# Substitutions in a nanobody against a DUF1653 domain-containing protein

The target, a DUF1653 domain-containing protein or one domain of it: MTEQEAERIATHRHYKGGLYRVIGVARHSETEERLVVYEQLWPKERSLWVRPEAMFEETLADGTPRFRKLAD

The starting nanobody, numbered sequentially rather than by an antibody scheme: EVQLLESGGGLVQPGGSLRLSCAASGFTLSSYAMSWVRQAPGKGPEWVSGIGSIGGSTYYAASVKGRFTISRDNSKNTLYLQMNSLRAEDTAVYYCARGFTPGGPKASNPRGQGTLVTVSS

In silico complex, binder last:
Amino acid sequence: MTEQEAERIATHRHYKGGLYRVIGVARHSETEERLVVYEQLWPKERSLWVRPEAMFEETLADGTPRFRKLAD
Amino acid sequence: EVQLLESGGGLVQPGGSLRLSCAASGFTLSSYAMSWVRQAPGKGPEWVSGIGSIGGSTYYAASVKGRFTISRDNSKNTLYLQMNSLRAEDTAVYYCARGFTPGGPKASNPRGQGTLVTVSS
């Protein structure tokens, strides 16, 4: 998908520039760990990912969020 | 610009309770992970609690778990820390900070000036 198409549905931008859409938070069925479910949109191929919520919410050493929430 | 203003500190006896507030301006508080960090006199900063920006999950340092509760009120753009069963070792300046760093607070994260909590007989 193009950057313009991705920008229309994205919820977050990764600090390296990629666009993503958070779908929600799931719980791992065996450990109950909370996992952010999110979709990679652009520039790479569209794909579905999970990441521990704490890692998704992480702030980098310079104060930049790893995933910056885009304006509503 | 981005501002955080803590309030609600004071002098309290051991076993007492306080509720700290952090008024945010210049950004939507619920769009960011937020933390409470404390710094006791002569000590380095210690992460106390955090709240996530997605789903609202809450996290606590072992030293405060079960006694402190982090929350937020989106309509007031305000973060809270309810502190119960206070102990002398909870004496510190408490800061709210933008960001989620349970492994240790980062100096570069926006934070307020802090509010002093003193727990003493």

All structures and binding effects here are model predictions, and experiments might show something different.

## Glutamate in place of Ser31, threonine in place of Asn109

The first candidate changed nanobody Ser31, which grazed target Lys69, and Asn109, which grazed target Thr59 and Gly63. Predicted stability was essentially unchanged, so the starting design remained the running best. Glu31 rested against target Lys69, while Thr109 stayed as peripheral as its predecessor.

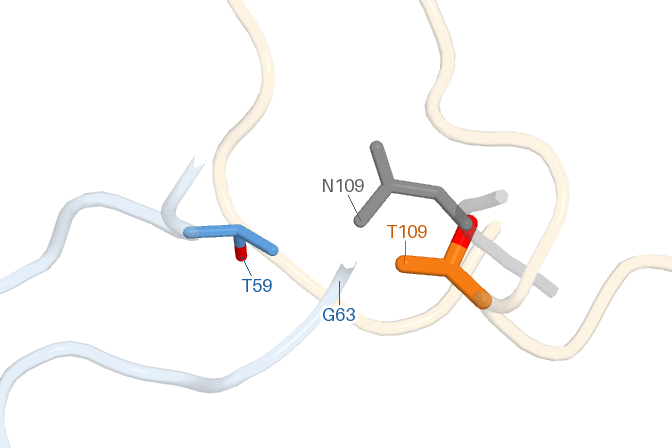
Threonine (orange) in place of Asn109 (gray), with target Thr59 and Gly63 (blue). Here and below, any dashes link polar atoms that lie close in one sampled model; some don't hold up in repeat predictions, and the text doesn't count them.

## Leucine in place of Gly52

Gly52, in the nanobody's CDR2 loop, scarcely reached target Glu57. Leucine there was predicted to stabilize the complex and entered the running best. It lay against Glu53 and Glu57 of the target helix, probably filling space that glycine left empty. Nanobody Ile54 and Lys106 gained packing on target Glu57 and Gly63, respectively, while nanobody Ala33 loosened from Glu57.

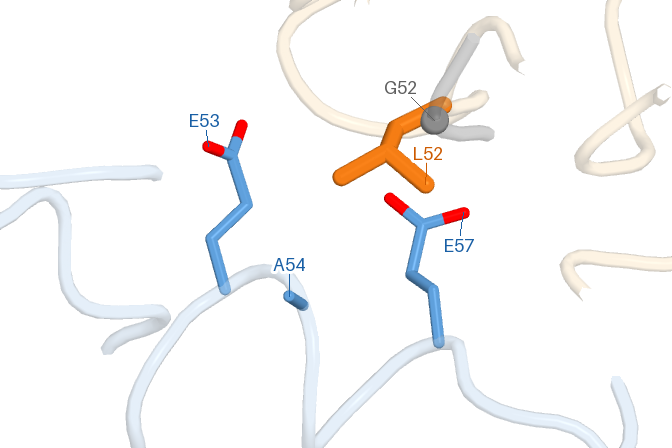
Leucine in place of Gly52, with target Glu53, Ala54 and Glu57.

## Lysine in place of Ser57

Nanobody Ser57 hydrogen-bonded to target Arg34 and Glu53. Lysine was predicted to destabilize the complex severely and was dropped. No reliable binding arrangement emerged. A long cationic side chain may have broken serine's short-range bonds while repelling the arginine.

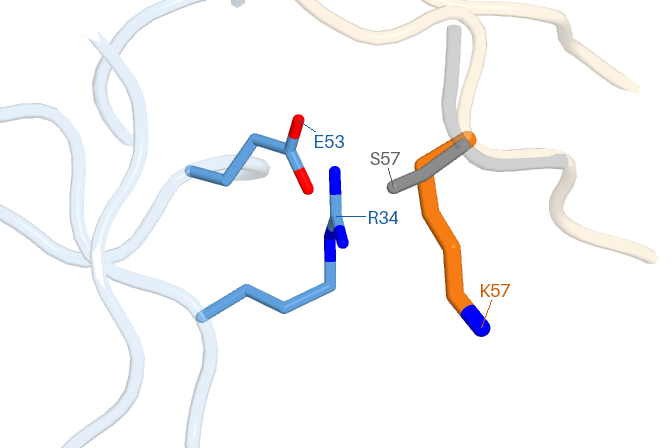
Lysine in place of Ser57, with target Arg34 and Glu53.

## Leucine in place of Ser108

In the running best, Ser108 of CDR3 only brushed target Asp62 and Gly63. Leucine, predicted to stabilize the complex, was carried forward. It settled against target Thr59, suggesting a gain from burying nonpolar surface. The backbone of nanobody Gly55 also gained a hydrogen bond to target Arg34, although nanobody Lys106 lost its packing on target Gly63.

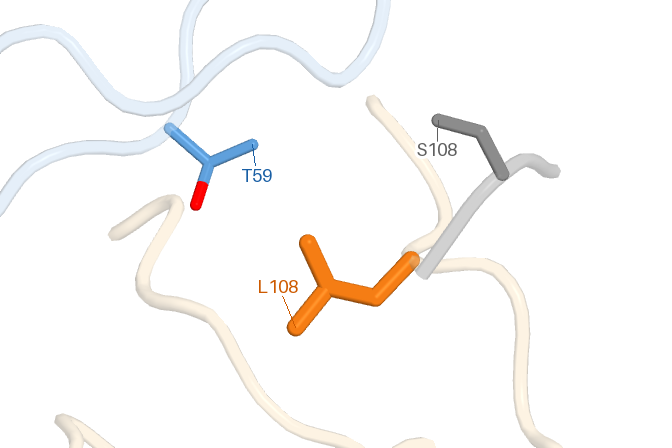
Leucine in place of Ser108, with target Thr59 and the old nanobody superimposed on the new pose.

## Arginine in place of Ser53

Nanobody Ser53 hydrogen-bonded to target Glu57 through both backbone and side chain. With arginine, the prediction was a large destabilization, and serine stayed. The candidate could not be placed with confidence, perhaps because arginine could not reproduce that compact bonding geometry.

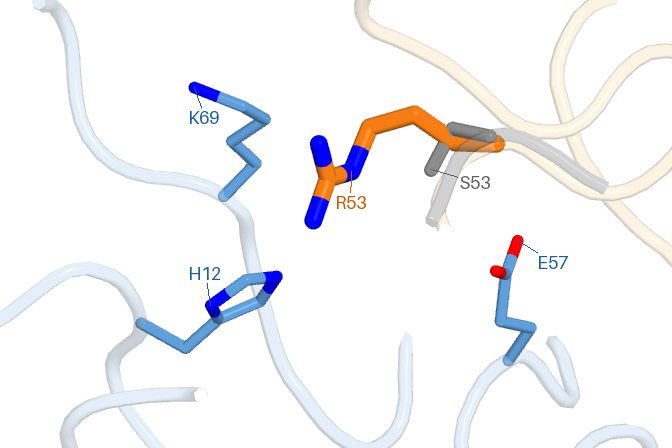
Arginine in place of Ser53, with target His12, Glu57 and Lys69.

## Lysine in place of Ser31, glutamine in place of Gly99

Nanobody Ser31 and Gly99 lightly touched target Lys69 and Thr59, respectively. Together, lysine and glutamine were predicted to destabilize the complex, and neither was kept. Lys31 packed against target Lys69 and Asp72, and Gln99 against target Thr59. Repulsion between the lysines or the loss of glycine's flexibility might have outweighed these contacts, but neither substitution was tested alone.

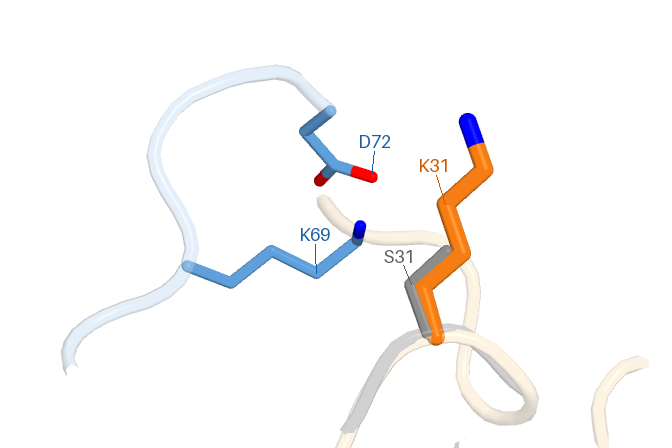
Lysine in place of Ser31, with target Lys69 and Asp72.

## Isoleucine in place of Phe100

Phe100 of CDR3 lay against target Ala54 and Glu57, and its backbone hydrogen-bonded to target Thr59. Isoleucine was predicted to destabilize the complex greatly and was discarded. Its contacts could not be determined reliably. The flat aromatic ring probably offered a fit that a smaller, branched side chain could not.

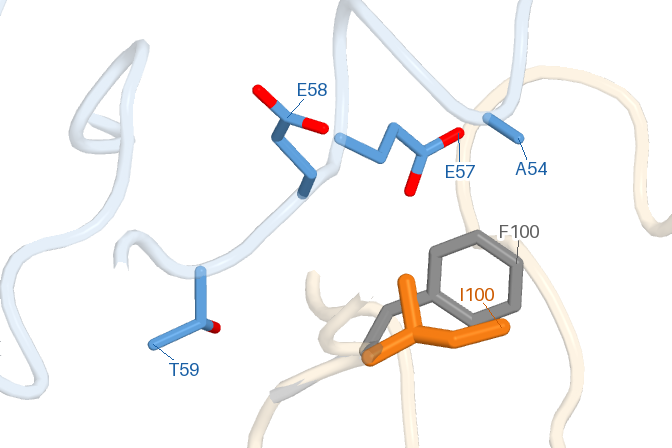
Isoleucine in place of Phe100, with target Ala54, Glu57, Glu58 and Thr59.

## Asparagine in place of Ser53

This candidate put an amide where the hydroxyl of nanobody Ser53 bonded to target Glu57. The modelled complex was strongly destabilized, leaving the running best unchanged. Asn53 kept the backbone hydrogen bond but lost the side-chain one, which suggested that the hydroxyl itself mattered.

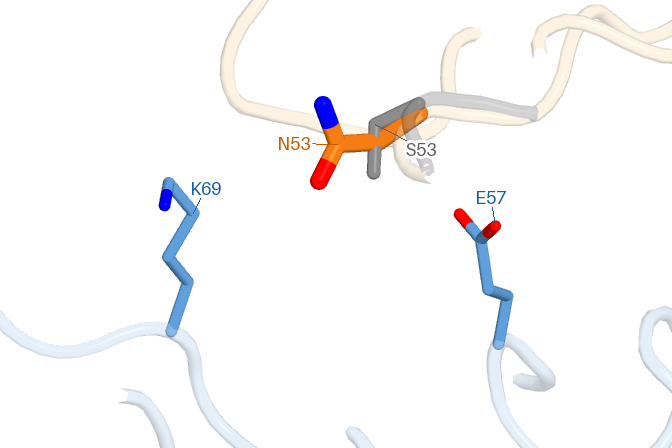
Asparagine in place of Ser53, with target Glu57 and Lys69.

## Histidine in place of Ala33, lysine in place of Ser57

Nanobody Ala33 skimmed target Glu57, while nanobody Ser57 bonded to target Arg34 and Glu53. Histidine and lysine together were predicted to destabilize the complex sharply and were set aside. No dependable pose was found. Because Lys57 alone had done similar damage, histidine's contribution remained unknown.

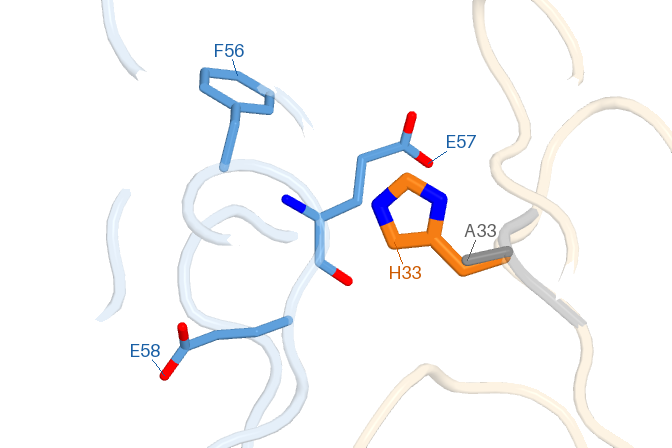
Histidine in place of Ala33, superimposed on the earlier design's pose, with target Phe56, Glu57 and Glu58.

## Valine in place of Ala33

Here nanobody Ala33, with its marginal contact to target Glu57, was changed alone. Valine was predicted to destabilize the complex, so alanine stayed. Val33 gained no packing, and nanobody Gly55 lost its backbone bond to target Arg34. The extra bulk may have nudged CDR2.

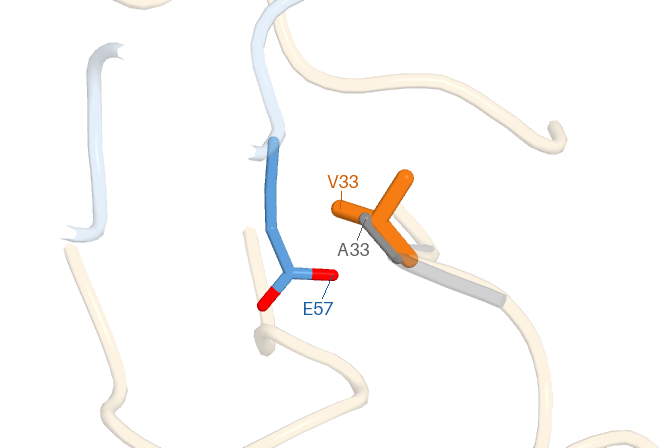
Valine in place of Ala33, with target Glu57.

## Lysine in place of Leu52

Nanobody Leu52 rested on target Glu53 and Glu57. Despite these acidic neighbours, lysine brought a large predicted destabilization and was rejected. Its placement was uncertain, but the result suggested that this site favored nonpolar contact with the glutamates' carbon atoms over an opposite charge.

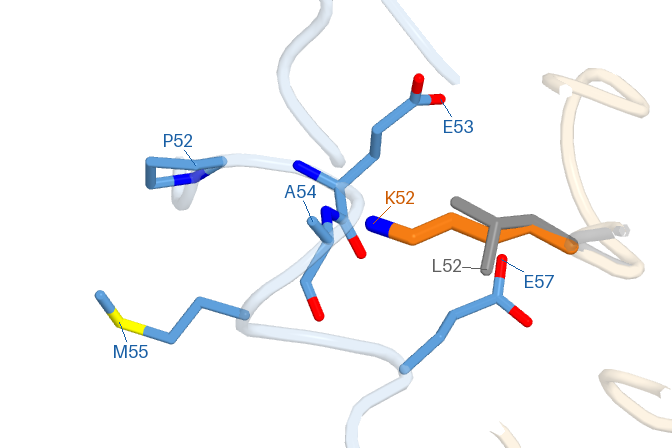
Lysine in place of Leu52, superimposed on the earlier design's pose, with target Glu53, Ala54 and Glu57.

## Glutamine in place of Gly55

Nanobody Gly55 reached target Arg34 through a backbone hydrogen bond. The glutamine candidate was predicted to stabilize the complex and became the running best. Gln55 packed against target Val25 and hydrogen-bonded to target Glu53. Its methylene groups and amide tip plausibly suited this boundary between nonpolar and charged surface.

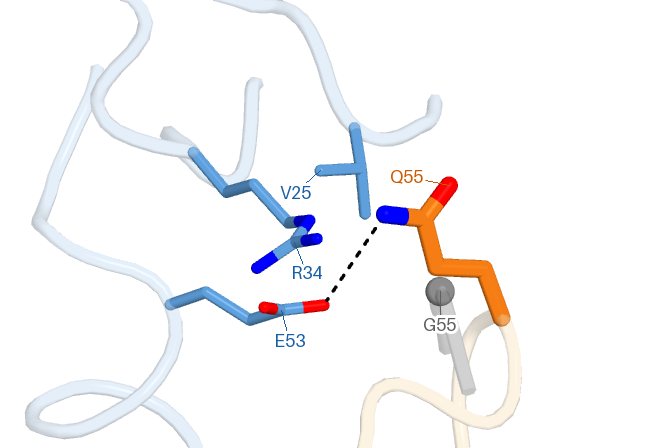
Glutamine in place of Gly55, with target Val25, Arg34 and Glu53.

## Lysine in place of Ser53

Nanobody Ser53 still held target Glu57 by backbone and side chain. Lysine was predicted to destabilize the complex severely and was not adopted. As with arginine, no trustworthy pose resulted, and positive charge seemed a poor replacement for the small hydroxyl.

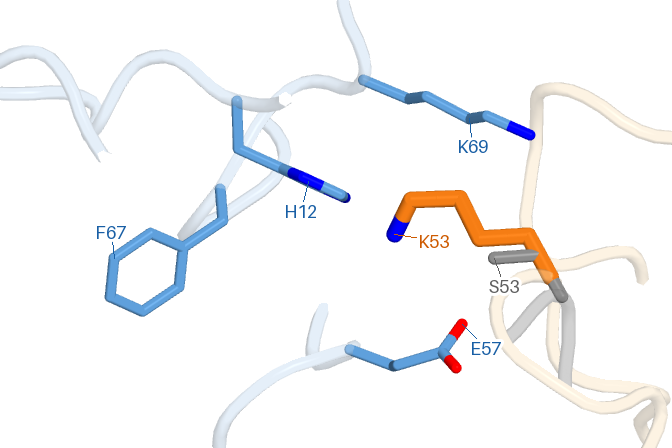
Lysine in place of Ser53, with target His12, Glu57, Phe67 and Lys69.

## Tryptophan in place of Ile54

Nanobody Ile54 nestled among target Val22, Val25, Val36, Phe56 and Glu57, with a backbone bond to that glutamate. Tryptophan destabilized the predicted complex, so isoleucine was retained. Trp54 kept the backbone bond and the Val22 contact but traded the other packing for target Thr11, His12 and Lys69, as though too large for the hydrophobic patch. Nanobody Gln55 gained a hydrogen bond to target Arg34, while Phe100 in CDR3 lost its packing on target Glu57.

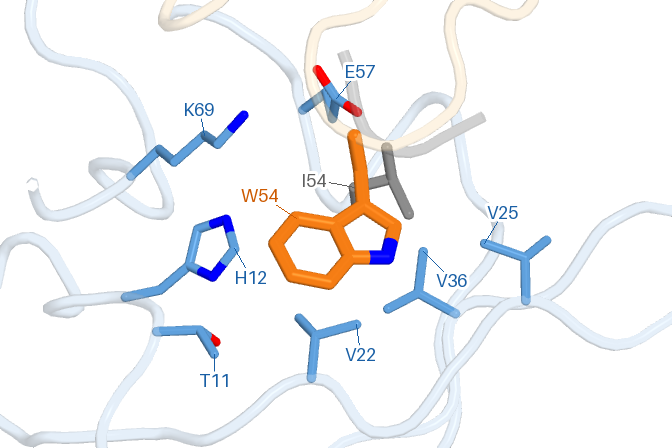
Tryptophan in place of Ile54, with target Thr11, His12, Val22, Val25, Val36, Glu57 and Lys69.

## Serine in place of Thr101, asparagine in place of Gly104

In CDR3, Thr101 leaned on target Thr59, and Gly104 had no consistent target contact. The two substitutions were jointly predicted to stabilize the complex, and both joined the running best. Ser101 and Asn104 only grazed target Thr59 and Ala61, respectively. Packing between nanobody Leu108 and target Thr59 was renewed, while that between nanobody Phe100 and target Glu57 was lost. These contacts did not clearly explain the gain, and neither substitution could be credited alone.

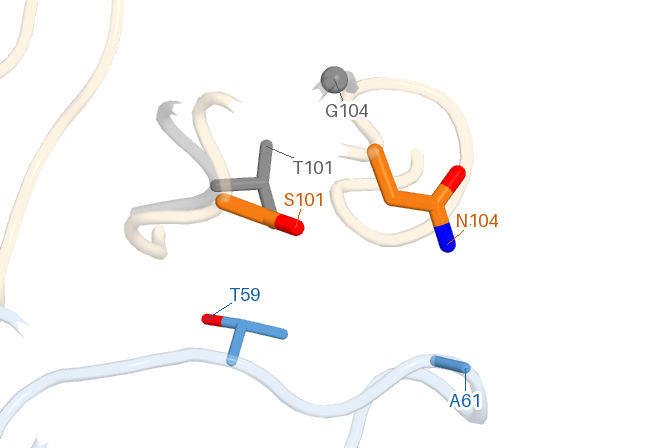
Serine in place of Thr101 and asparagine in place of Gly104, with target Thr59 and Ala61.

## Glutamate in place of Ile54

This candidate put a charge where nanobody Ile54 met the target's valine cluster, Phe56 and Glu57. It was predicted to destabilize the complex and went no further. Glu54 formed a salt bridge with target Lys69 but gave up the packing and backbone bond, and nanobody Tyr59 lost its hydrogen bond to target Glu53. The ion pair apparently could not repay those losses.

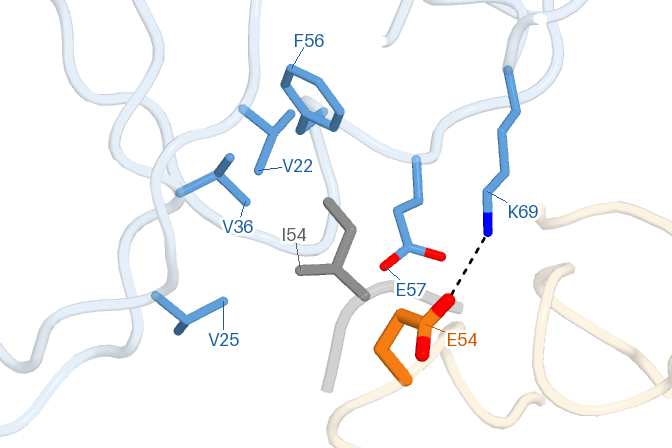
Glutamate in place of Ile54, with target Val22, Val25, Val36, Phe56, Glu57 and Lys69.

## Lysine in place of Ser53, alongside Ser101 and Asn104

Lysine again replaced nanobody Ser53, the hydrogen-bonding partner of target Glu57, now with the revised CDR3. It was predicted to destabilize the complex, though less severely than before, and the running best stood. This time Lys53 kept the backbone bond, formed a salt bridge with target Glu57 and lay against target Lys69. Losing the hydroxyl and approaching a like charge may have cost more than the bridge returned.

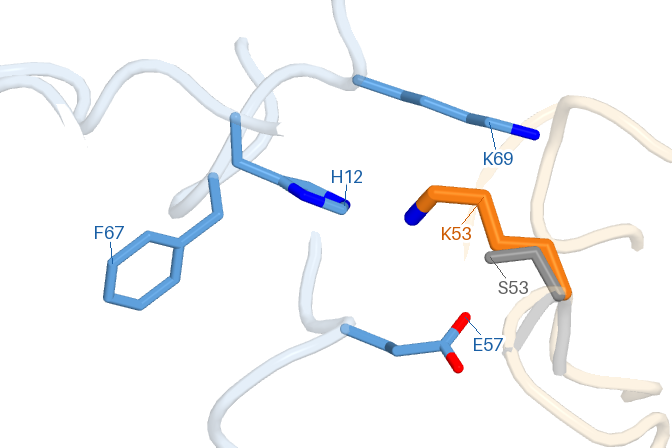
Lysine in place of Ser53, with target His12, Glu57, Phe67 and Lys69.

## The resulting design and the target's preferences

The best design overall carried Leu52, Gln55, Ser101, Asn104 and Leu108. Its complex was predicted to be far more stable than the starting one, with a confidently modelled interface.

Its sequence: EVQLLESGGGLVQPGGSLRLSCAASGFTLSSYAMSWVRQAPGKGPEWVSGILSIQGSTYYAASVKGRFTISRDNSKNTLYLQMNSLRAEDTAVYYCARGFSPGNPKALNPRGQGTLVTVSS

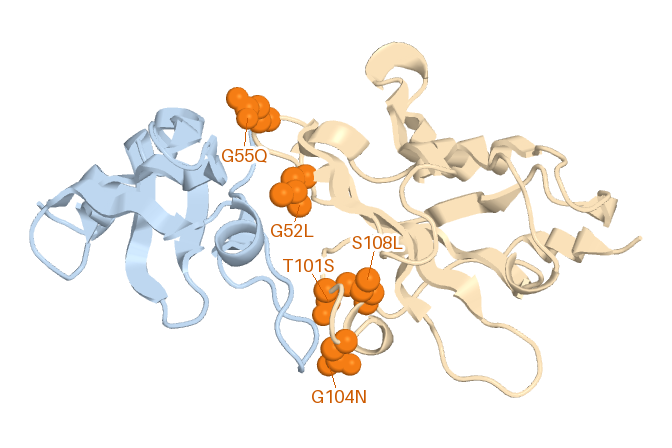
The whole final complex, with the target pale blue, the nanobody pale orange and the side chains that differ from the start as orange spheres.

The predictions favored an interface centred on CDR2. Nanobody position 54 suited a medium-sized aliphatic residue, isoleucine, against target Val22, Val25, Val36 and Phe56, and position 52 suited leucine against target Glu53 and Glu57. Hydroxyl-bearing residues supplied hydrogen bonds, nanobody Ser53 to target Glu57 and nanobody Ser57 and Tyr59 to target Glu53. Nanobody Gln55 covered target Val25, although its hydrogen bond did not persist in the final model.

In CDR3, the predictions favored aromatic Phe100 on target Ala54, with its backbone bonded to target Thr59. Nonpolar Ala107 and Leu108 extended the interface to target Ala61 and Thr59, respectively.

They disfavored lysine at nanobody positions 52 and 57, every larger residue tried at 53, tryptophan or glutamate at 54, valine at 33 and isoleucine at 100. Although the target helix was acidic, close nonpolar packing and well-placed neutral hydrogen bonds served the modelled complex better than added positive charge.